# Binder variants against a DUF2171 domain-containing protein

The target was a DUF2171 domain-containing protein, possibly a single domain of it.

Target sequence: MVDAKQVQPKMPVICSNNVPFARVDHMDGSDTIKLARDENGEHHYIPLSWVQSVDESGIHLDRPGKDAMKQWSTDPLH

The starting design was a 71-residue minibinder: GARELAREIEALLRRWKRTGEGKDEIRRLFNAHFPEFMRLANLIGSKRPVSDDEERVFSLSAAMYRVLNSD

Here is the predicted structure of the unmutated complex.
């Protein structure tokens, strides 16, 4: 299980197909990652539980970017 | 260089946002430069220095991916 402390600002967010599609803004609490603003100025939120691993490229999610973008939130997760 | 590439990507994304057109051009540019985008991801992820223009190129590459994969 990935530790929230491993998630740091500016880190690339990489989908399971190994493509970067977002960047970390900061951890929102202990279990939610706030992503940097997109091209519309909007932040999205994903659960820490989606992170499969952390390495030199960034944080790697357990799902394709298409699925992440269908499932992510525009509000902080509760 | 990075500045010119950033401007090219910005122009394509602006056109897409305004008109909904140009997705094929975005796909071609993304694929043509994908190795560079991955190189930038590795530098950024390992906290190695990149220029402001390179930061912009990386962020814009992620925006291209999101356009290409939003449906």
């Amino acid at each position: 299980m990935v530790d929230a402390k491993q998630v740091q600002p500016k880190m690339p967010v990489i989908c399971s197909n190994n493509v970067p599609f977002a960047r970390v803004d900061h951890m929102d609490g202990s279990d939610t990652i706030k992503l940097a603003r997109d091209e519309n100025g909007e932040h999205h939120y994903i659960p820490l539980s989606w992170v499969q691993s952390v390495d030199e490229s960034g944080i790697h999610l357990d799902r394709p970017g298409k699925d992440a973008m269908k499932q992510w939130s525009t509000d902080p997760l509760h | 260089g990075a500045r010119e590439l950033a401007r090219e990507i910005e122009a394509l994304l602006r056109r897409w946002k305004r008109t909904g057109e140009g997705k094929d051009e975005i796909r071609r540019l993304f694929n043509a430069h994908f190795p560079e985008f991955m190189r930038l991801a590795n530098l950024i992820g390992s906290k190695r220095p990149v220029s402001d223009d390179e930061e912009r190129v990386f962020s814009l590459s992620a925006a291209m991916y999101r356009v290409l994969n939003s449906d």

All structures and changes in binding described here were computed, not measured.

The binder faced the target mainly with helices 2 and 3. Along helix 2, F34 rested on target V19, M38 on target P20, and A41 and I44 on target P12. Binder N42 hydrogen-bonded to target S57, and binder S46 paired backbone to backbone with target E56.

On helix 3, E55 formed a salt bridge with target R23, F58 covered target P12, P20 and R23, and A62 and Y65 lay against target F21. Binder R66 reached the target's acidic loop at D38 and E39. From helix 1, K17 hydrogen-bonded to target N40.

Each round made replacements in the template, the best binder up to that point.

## Round 1: N69Y and S70F

Status of N69Y with S70F: predicted affinity fell far below that of the starting design. Binder N69 had rested against target K66, whereas the tyrosine only grazed target K66 and M69. The phenylalanine, in the binder's terminal loop, settled on target M69, as did binder Y65. These contacts did not explain so large a loss, and the starting design remained the template.

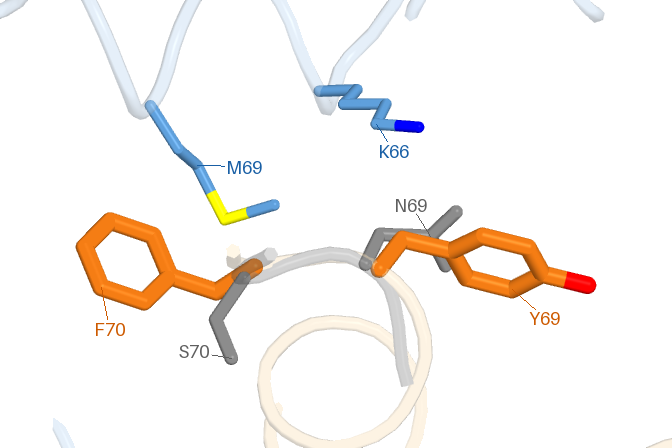
N69Y and S70F near target K66 and M69, with old side chains in gray, new ones in orange and target residues in blue. Dashes in these pictures mark polar contacts in a single prediction; the description keeps to bonds found in a majority of the models.

## Round 2: G45Y and R66K

Edited by G45Y and R66K, the binder was predicted to bind far less strongly. Binder G45 had sat just off target P12 and E56 to G58, while R66 had bonded to target E39 and the target's F21 backbone. Neither new residue could be placed reliably. A tyrosine may have lacked room where glycine had fitted, but the pair did not isolate that effect. Both were dropped.

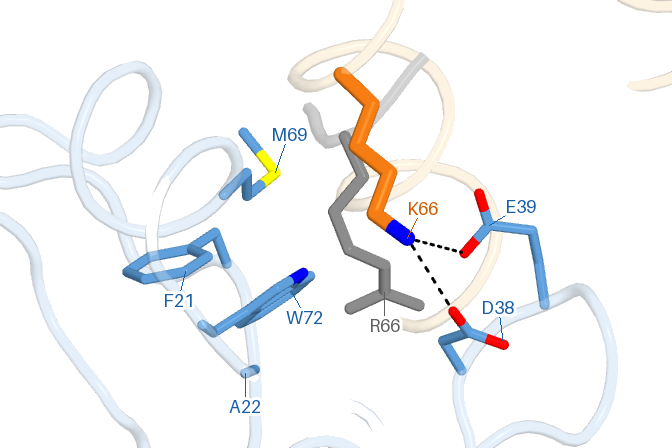
R66K with target F21, D38, E39, M69 and W72.

## Round 3: S46N and S70W

Under the S46N and S70W variant, the modelled interaction was strongly disfavoured. The asparagine kept the backbone hydrogen bond to target E56 and added packing there. The tryptophan, like the serine before it, only brushed target M69. The contacts offered no clear cause, although this round and round 1 both put a large aromatic group at binder position 70. The template stood.

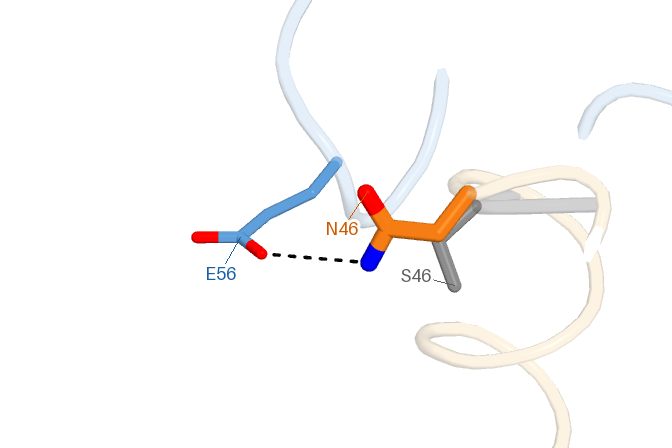
S46N beside target E56.

## Round 4: R66W

R66W on the target: a large predicted impairment. The arginine had hydrogen-bonded to the backbone of target F21, formed a salt bridge with target E39 and leaned on target D38 and M69. Tryptophan offered only packing, against target M69 and W72.

Binder R56 picked up a salt bridge to target E39, and binder F34 and Y65 gained packing, but these did not compensate. Position 66 probably needed a polar group able to engage the acidic loop, and arginine was kept.

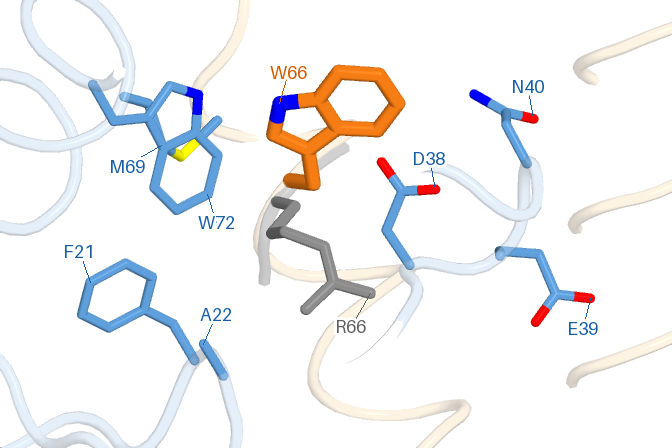
R66W among target F21, D38, E39, M69 and W72.

## Round 5: F30Y and D71N

Status of F30Y with D71N: computed affinity improved over the template. Binder position 30 skimmed target V19 with either ring, and position 71 shifted its faint contact from target K66 to K70. Elsewhere, binder S59 gained a hydrogen bond to target R23, and binder S46 closed against target E56. The benefit may have been indirect and could not be assigned to either replacement. Both entered the template.

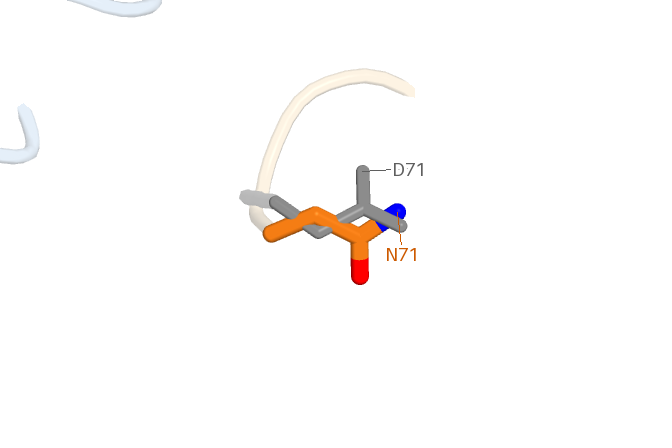
D71N, with no target residue near enough to be drawn.

## Round 6: E55W

With E55W, the binder was expected to bind much less strongly. The salt bridge to target R23 gave way to packing on target K10 and R23. Binder Y65 and R66 gained some packing, but I44 and S59 lost their contacts with target R23, and S46 no longer packed against target E56. The bulky ring seemed to have unsettled its neighbours, which may have mattered more than the missing charge. E55 stayed.

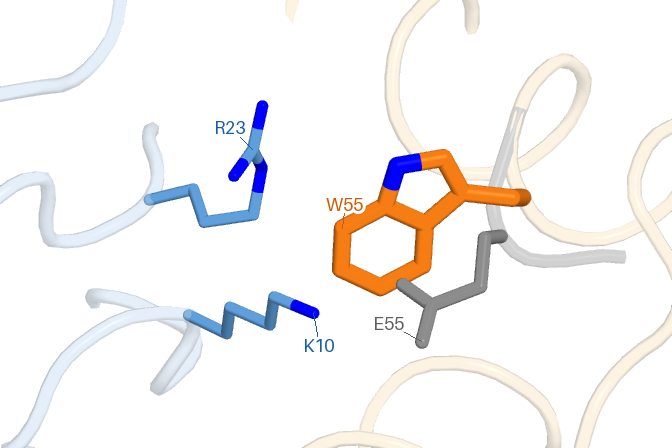
E55W beside target K10 and R23.

## Round 7: S59D

Under the S59D variant, interaction with the target was predicted to be favoured. On helix 3, the serine's hydrogen bond to target R23 became a salt bridge. Binder E55 also packed against that arginine, and binder A41 met target P20. A second carboxylate plausibly suited the arginine's broad, positively charged guanidinium group, which can engage several partners. D59 was carried forward.

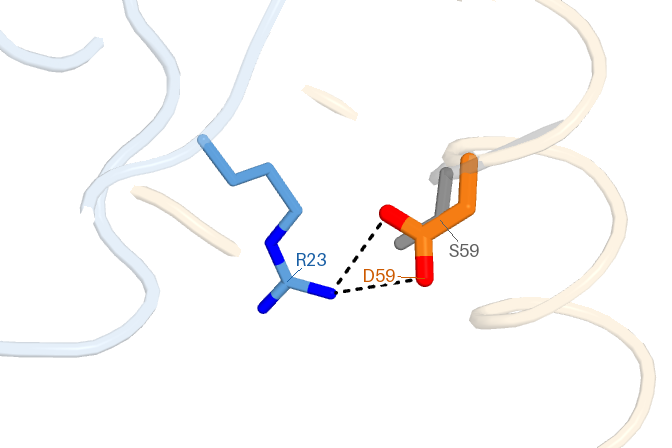
S59D beside target R23.

## Round 8: I44W

I44W on the target: probable impairment, by the prediction. The isoleucine on helix 2 had rested on target P12. Tryptophan spread across target K10, M11 and P12 and hydrogen-bonded to the K10 backbone.

However, binder E55 lost its salt bridge and packing with target R23, and the backbone bond to target E56 moved from binder S46 to G45. The larger ring apparently won its contacts at the expense of existing ones. I44 was retained.

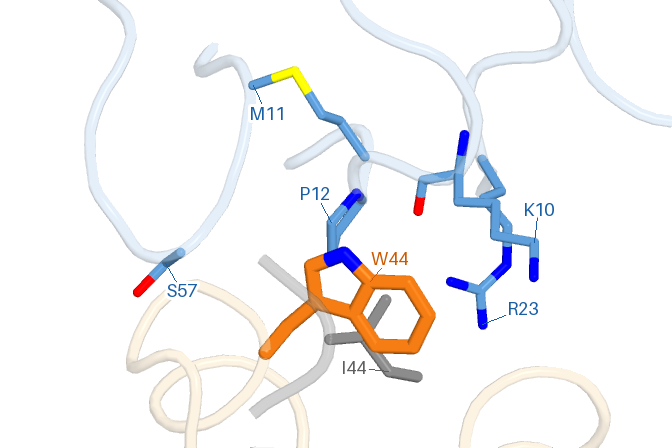
I44W with target K10, M11, P12 and R23.

## Round 9: A41Y

Status of A41Y: modelled affinity diminished versus the template. Alanine had touched target P20, and tyrosine extended to target I14 and S57 as well. Meanwhile, binder N42 lost its hydrogen bond to target S57, I44 left target P12, and S46 lost its backbone bond to target E56. The ring may have wedged this end of helix 2 away from the target, and it was not kept.

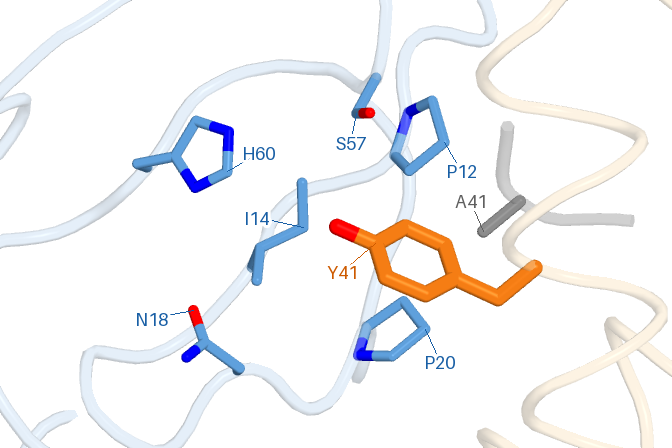
A41Y among target P12, I14, P20 and S57.

## Round 10: A41N and A62L

Edited by A41N and A62L, the binder was predicted to bind more strongly. The asparagine lay against target P12 and P20 and hydrogen-bonded to the backbone of target S57. On helix 3, where A62 had reached only target F21, leucine spanned target P20, F21, A22 and R23.

Both medium-sized side chains appeared to fill space that alanine had left open, though their contributions could not be separated. Both joined the template.

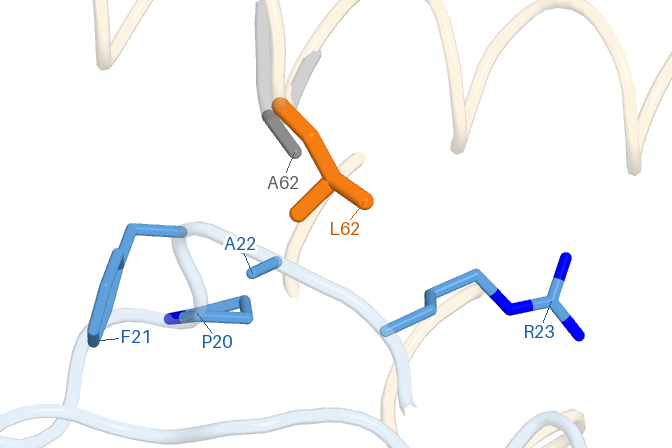
A62L against target P20, F21, A22 and R23.

## Round 11: L62W

Under the L62W variant, the computed interaction was disfavoured. Tryptophan kept contact with target F21, A22 and R23 but exchanged target P20 for D38. Binder R66, a helical turn away, lost target D38 and its salt bridge with target E39, and met target W72 instead. The ring probably crowded the arginine away from the acidic loop, so leucine remained.

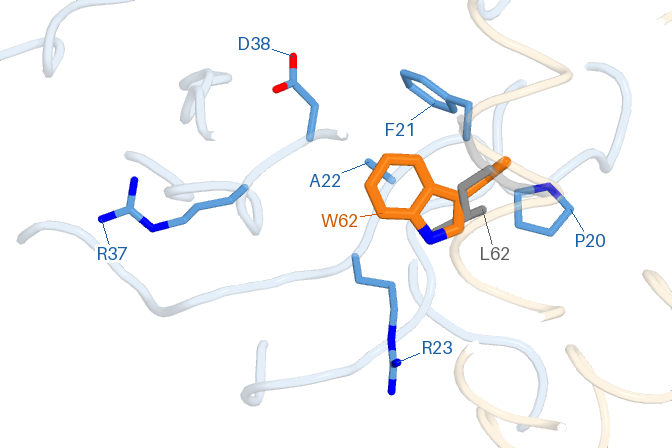
L62W with target P20, F21, A22, R23 and D38.

## Round 12: F37I and F58H

F37I with F58H on the target: a probable wash in predicted binding. Binder F37 had lain on target P20, while isoleucine found no lasting contact. At position 58, histidine stayed against target R23 but gave up target P12 and P20. Some proline packing thus seemed dispensable, perhaps because binder N41 and L62 also covered that patch. The template was unchanged.

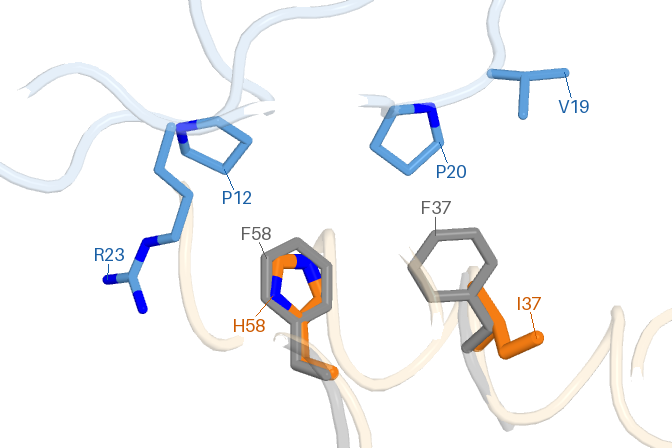
F58H and F37I near target P12, V19, P20 and R23.

## Round 13: V67K

Status of V67K: predicted affinity stayed about level with the template. The valine on helix 3 had hardly reached target E39, whereas lysine packed against it and formed a salt bridge. The new pair may have only repaid the cost of shedding water and ordering a flexible side chain, particularly as binder R66 already engaged that glutamate. V67K was not adopted.

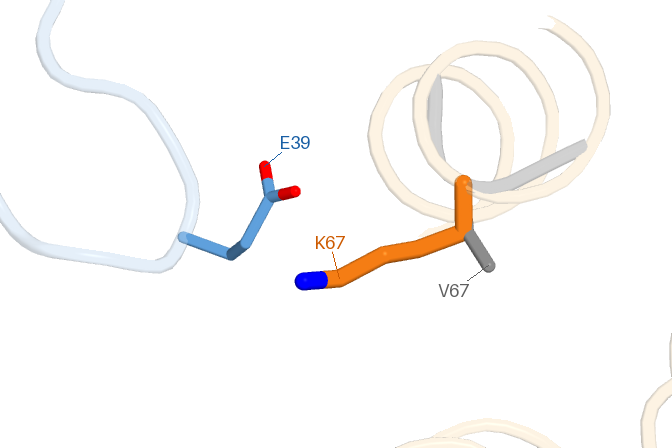
V67K beside target E39.

## Round 14: F58I

With F58I, the binder was expected to bind less strongly. Phenylalanine had covered target P12, P20 and R23, and isoleucine held none of them steadily. Binder N41 also lost target P12 and its hydrogen bond to the target's S57 backbone. Set beside the histidine of round 12, this suggested that a flat ring reaching target R23 mattered more than hydrophobicity alone. F58 stayed.

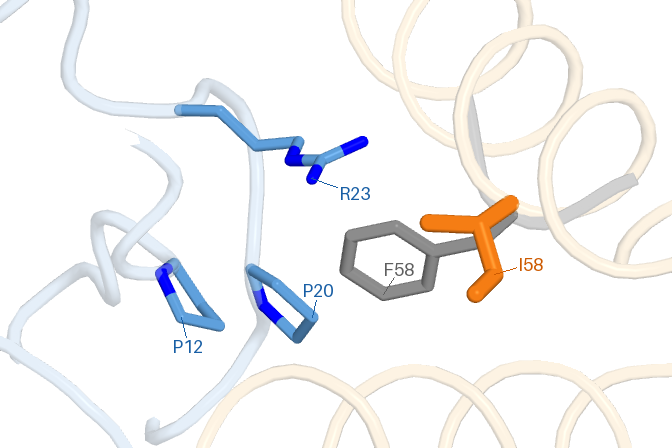
F58I with target P12, P20 and R23.

## Round 15: M38H

Under the M38H variant, the modelled interaction was essentially unaffected. Histidine did not maintain the methionine's packing on target P20, and binder F34 came away from target V19. As in round 12, this stretch of helix 2 seemed to tolerate the loss of some nonpolar contact. The template kept M38.

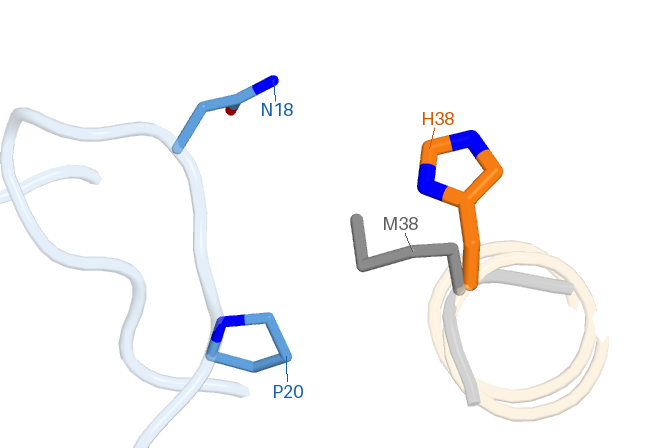
M38H near target N18 and P20.

## Round 16: T19S and S46A

T19S with S46A on the target: predicted to make little difference. Position 19, on binder helix 1, had no stable contact with the target before or after. Alanine at position 46 preserved the hydrogen bond to target E56, consistent with a bond between backbones that had no need of the serine hydroxyl. Neither replacement was taken forward.

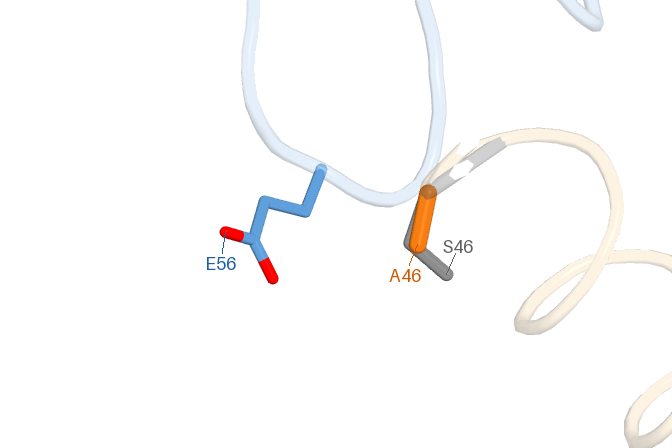
S46A beside target E56.

## Round 17: A63K and Y65D

Status of A63K with Y65D: computed affinity diminished. Lysine at position 63 leaned on target E39, as alanine had. Binder Y65 had covered target V19, F21, G65 and M69, but aspartate only skimmed target V19, P20 and F21. Binder R66 lost target D38, although it gained other packing, as did binder F34 and N69.

Putting a short, charged group on a largely nonpolar patch was the likelier cause, though it was not tested alone. Both replacements were set aside.

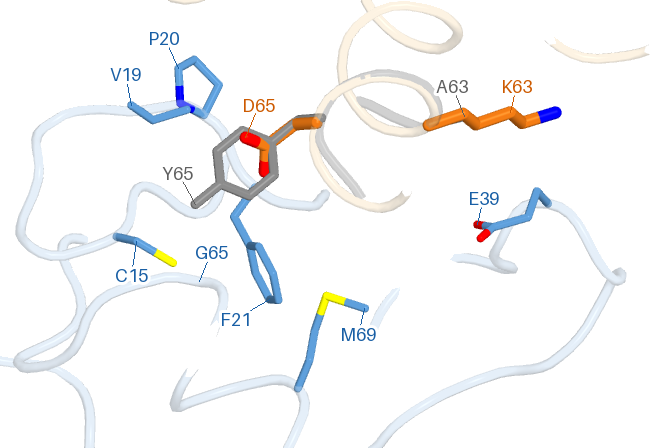
Y65D and A63K with target V19, F21, E39, G65 and M69.

## Round 18: E55M and R66H

Edited by E55M and R66H, the binder was predicted to bind about as strongly. Methionine traded the salt bridge with target R23 for packing, while binder L62 lost touch with that arginine. Histidine kept the bond to the target's F21 backbone, hydrogen-bonded to target E39 and stayed against target M69. Neither charge appeared essential when the substitutes still engaged the same partners. The template was left as it was.

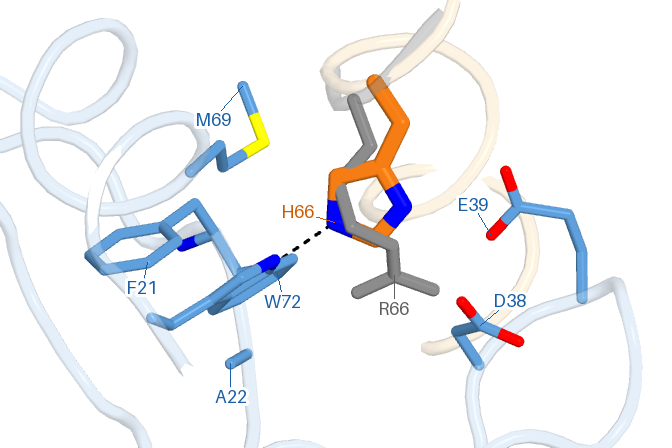
R66H among target F21, D38, E39 and M69.

## Round 19: M38V and R66K

Under the M38V and R66K variant, the predicted interaction was about the same. Valine fell short of target P20. Lysine lost the arginine's bonds to target F21 and E39, but formed a salt bridge with target D38 and still rested on target M69. This tolerance pointed to G45Y as the likelier trouble in round 2, although the templates differed. Neither replacement was adopted.

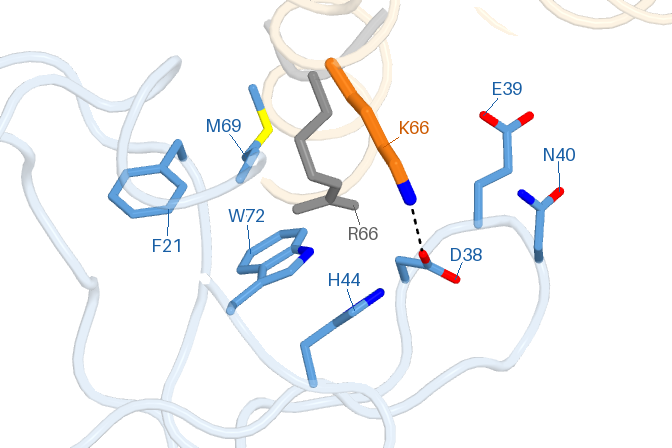
R66K with target F21, D38, E39, N40 and M69.

## The final design

The best design was the template from round 10, carrying F30Y, A41N, S59D, A62L and D71N. Its predicted binding was far better than that of the start, and its interface was modelled with confidence.

Final sequence: GARELAREIEALLRRWKRTGEGKDEIRRLYNAHFPEFMRLNNLIGSKRPVSDDEERVFDLSLAMYRVLNSN

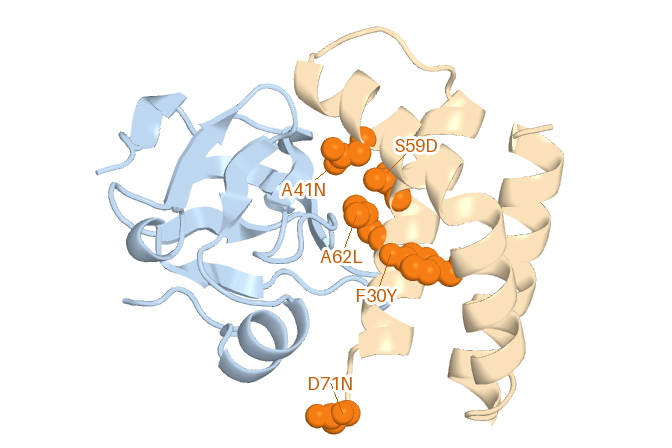
The final complex, with the target in pale blue, the binder in pale orange and side chains that differ from the start as orange spheres.

## What this target wants from a binder

The predictions favoured a binder that covered target P12 and V19 to R23, with polar partners for the surrounding charges. On binder helix 3, that meant a ring at 58, a carboxylate at 59 facing target R23, and probably a medium aliphatic side chain at 62 and an aromatic one at 65. Position 66 favoured a polar link to target D38 or E39, which arginine supplied, as did histidine and lysine in paired replacements. Position 55 accepted glutamate or, in one pair, methionine.

On binder helix 2, the models favoured a compact residue such as asparagine at 41, isoleucine over tryptophan at 44, and a backbone at 46 placed to bond with target E56. Positions 37 and 38 were forgiving.

The predictions argued against tyrosine at binder position 41 and tryptophan at 44, 55, 62 or 66, and less certainly against large aromatics at 45 and 70. Wherever such an enlargement was tested alone, it made new contacts but displaced established polar ones, and predicted binding fell.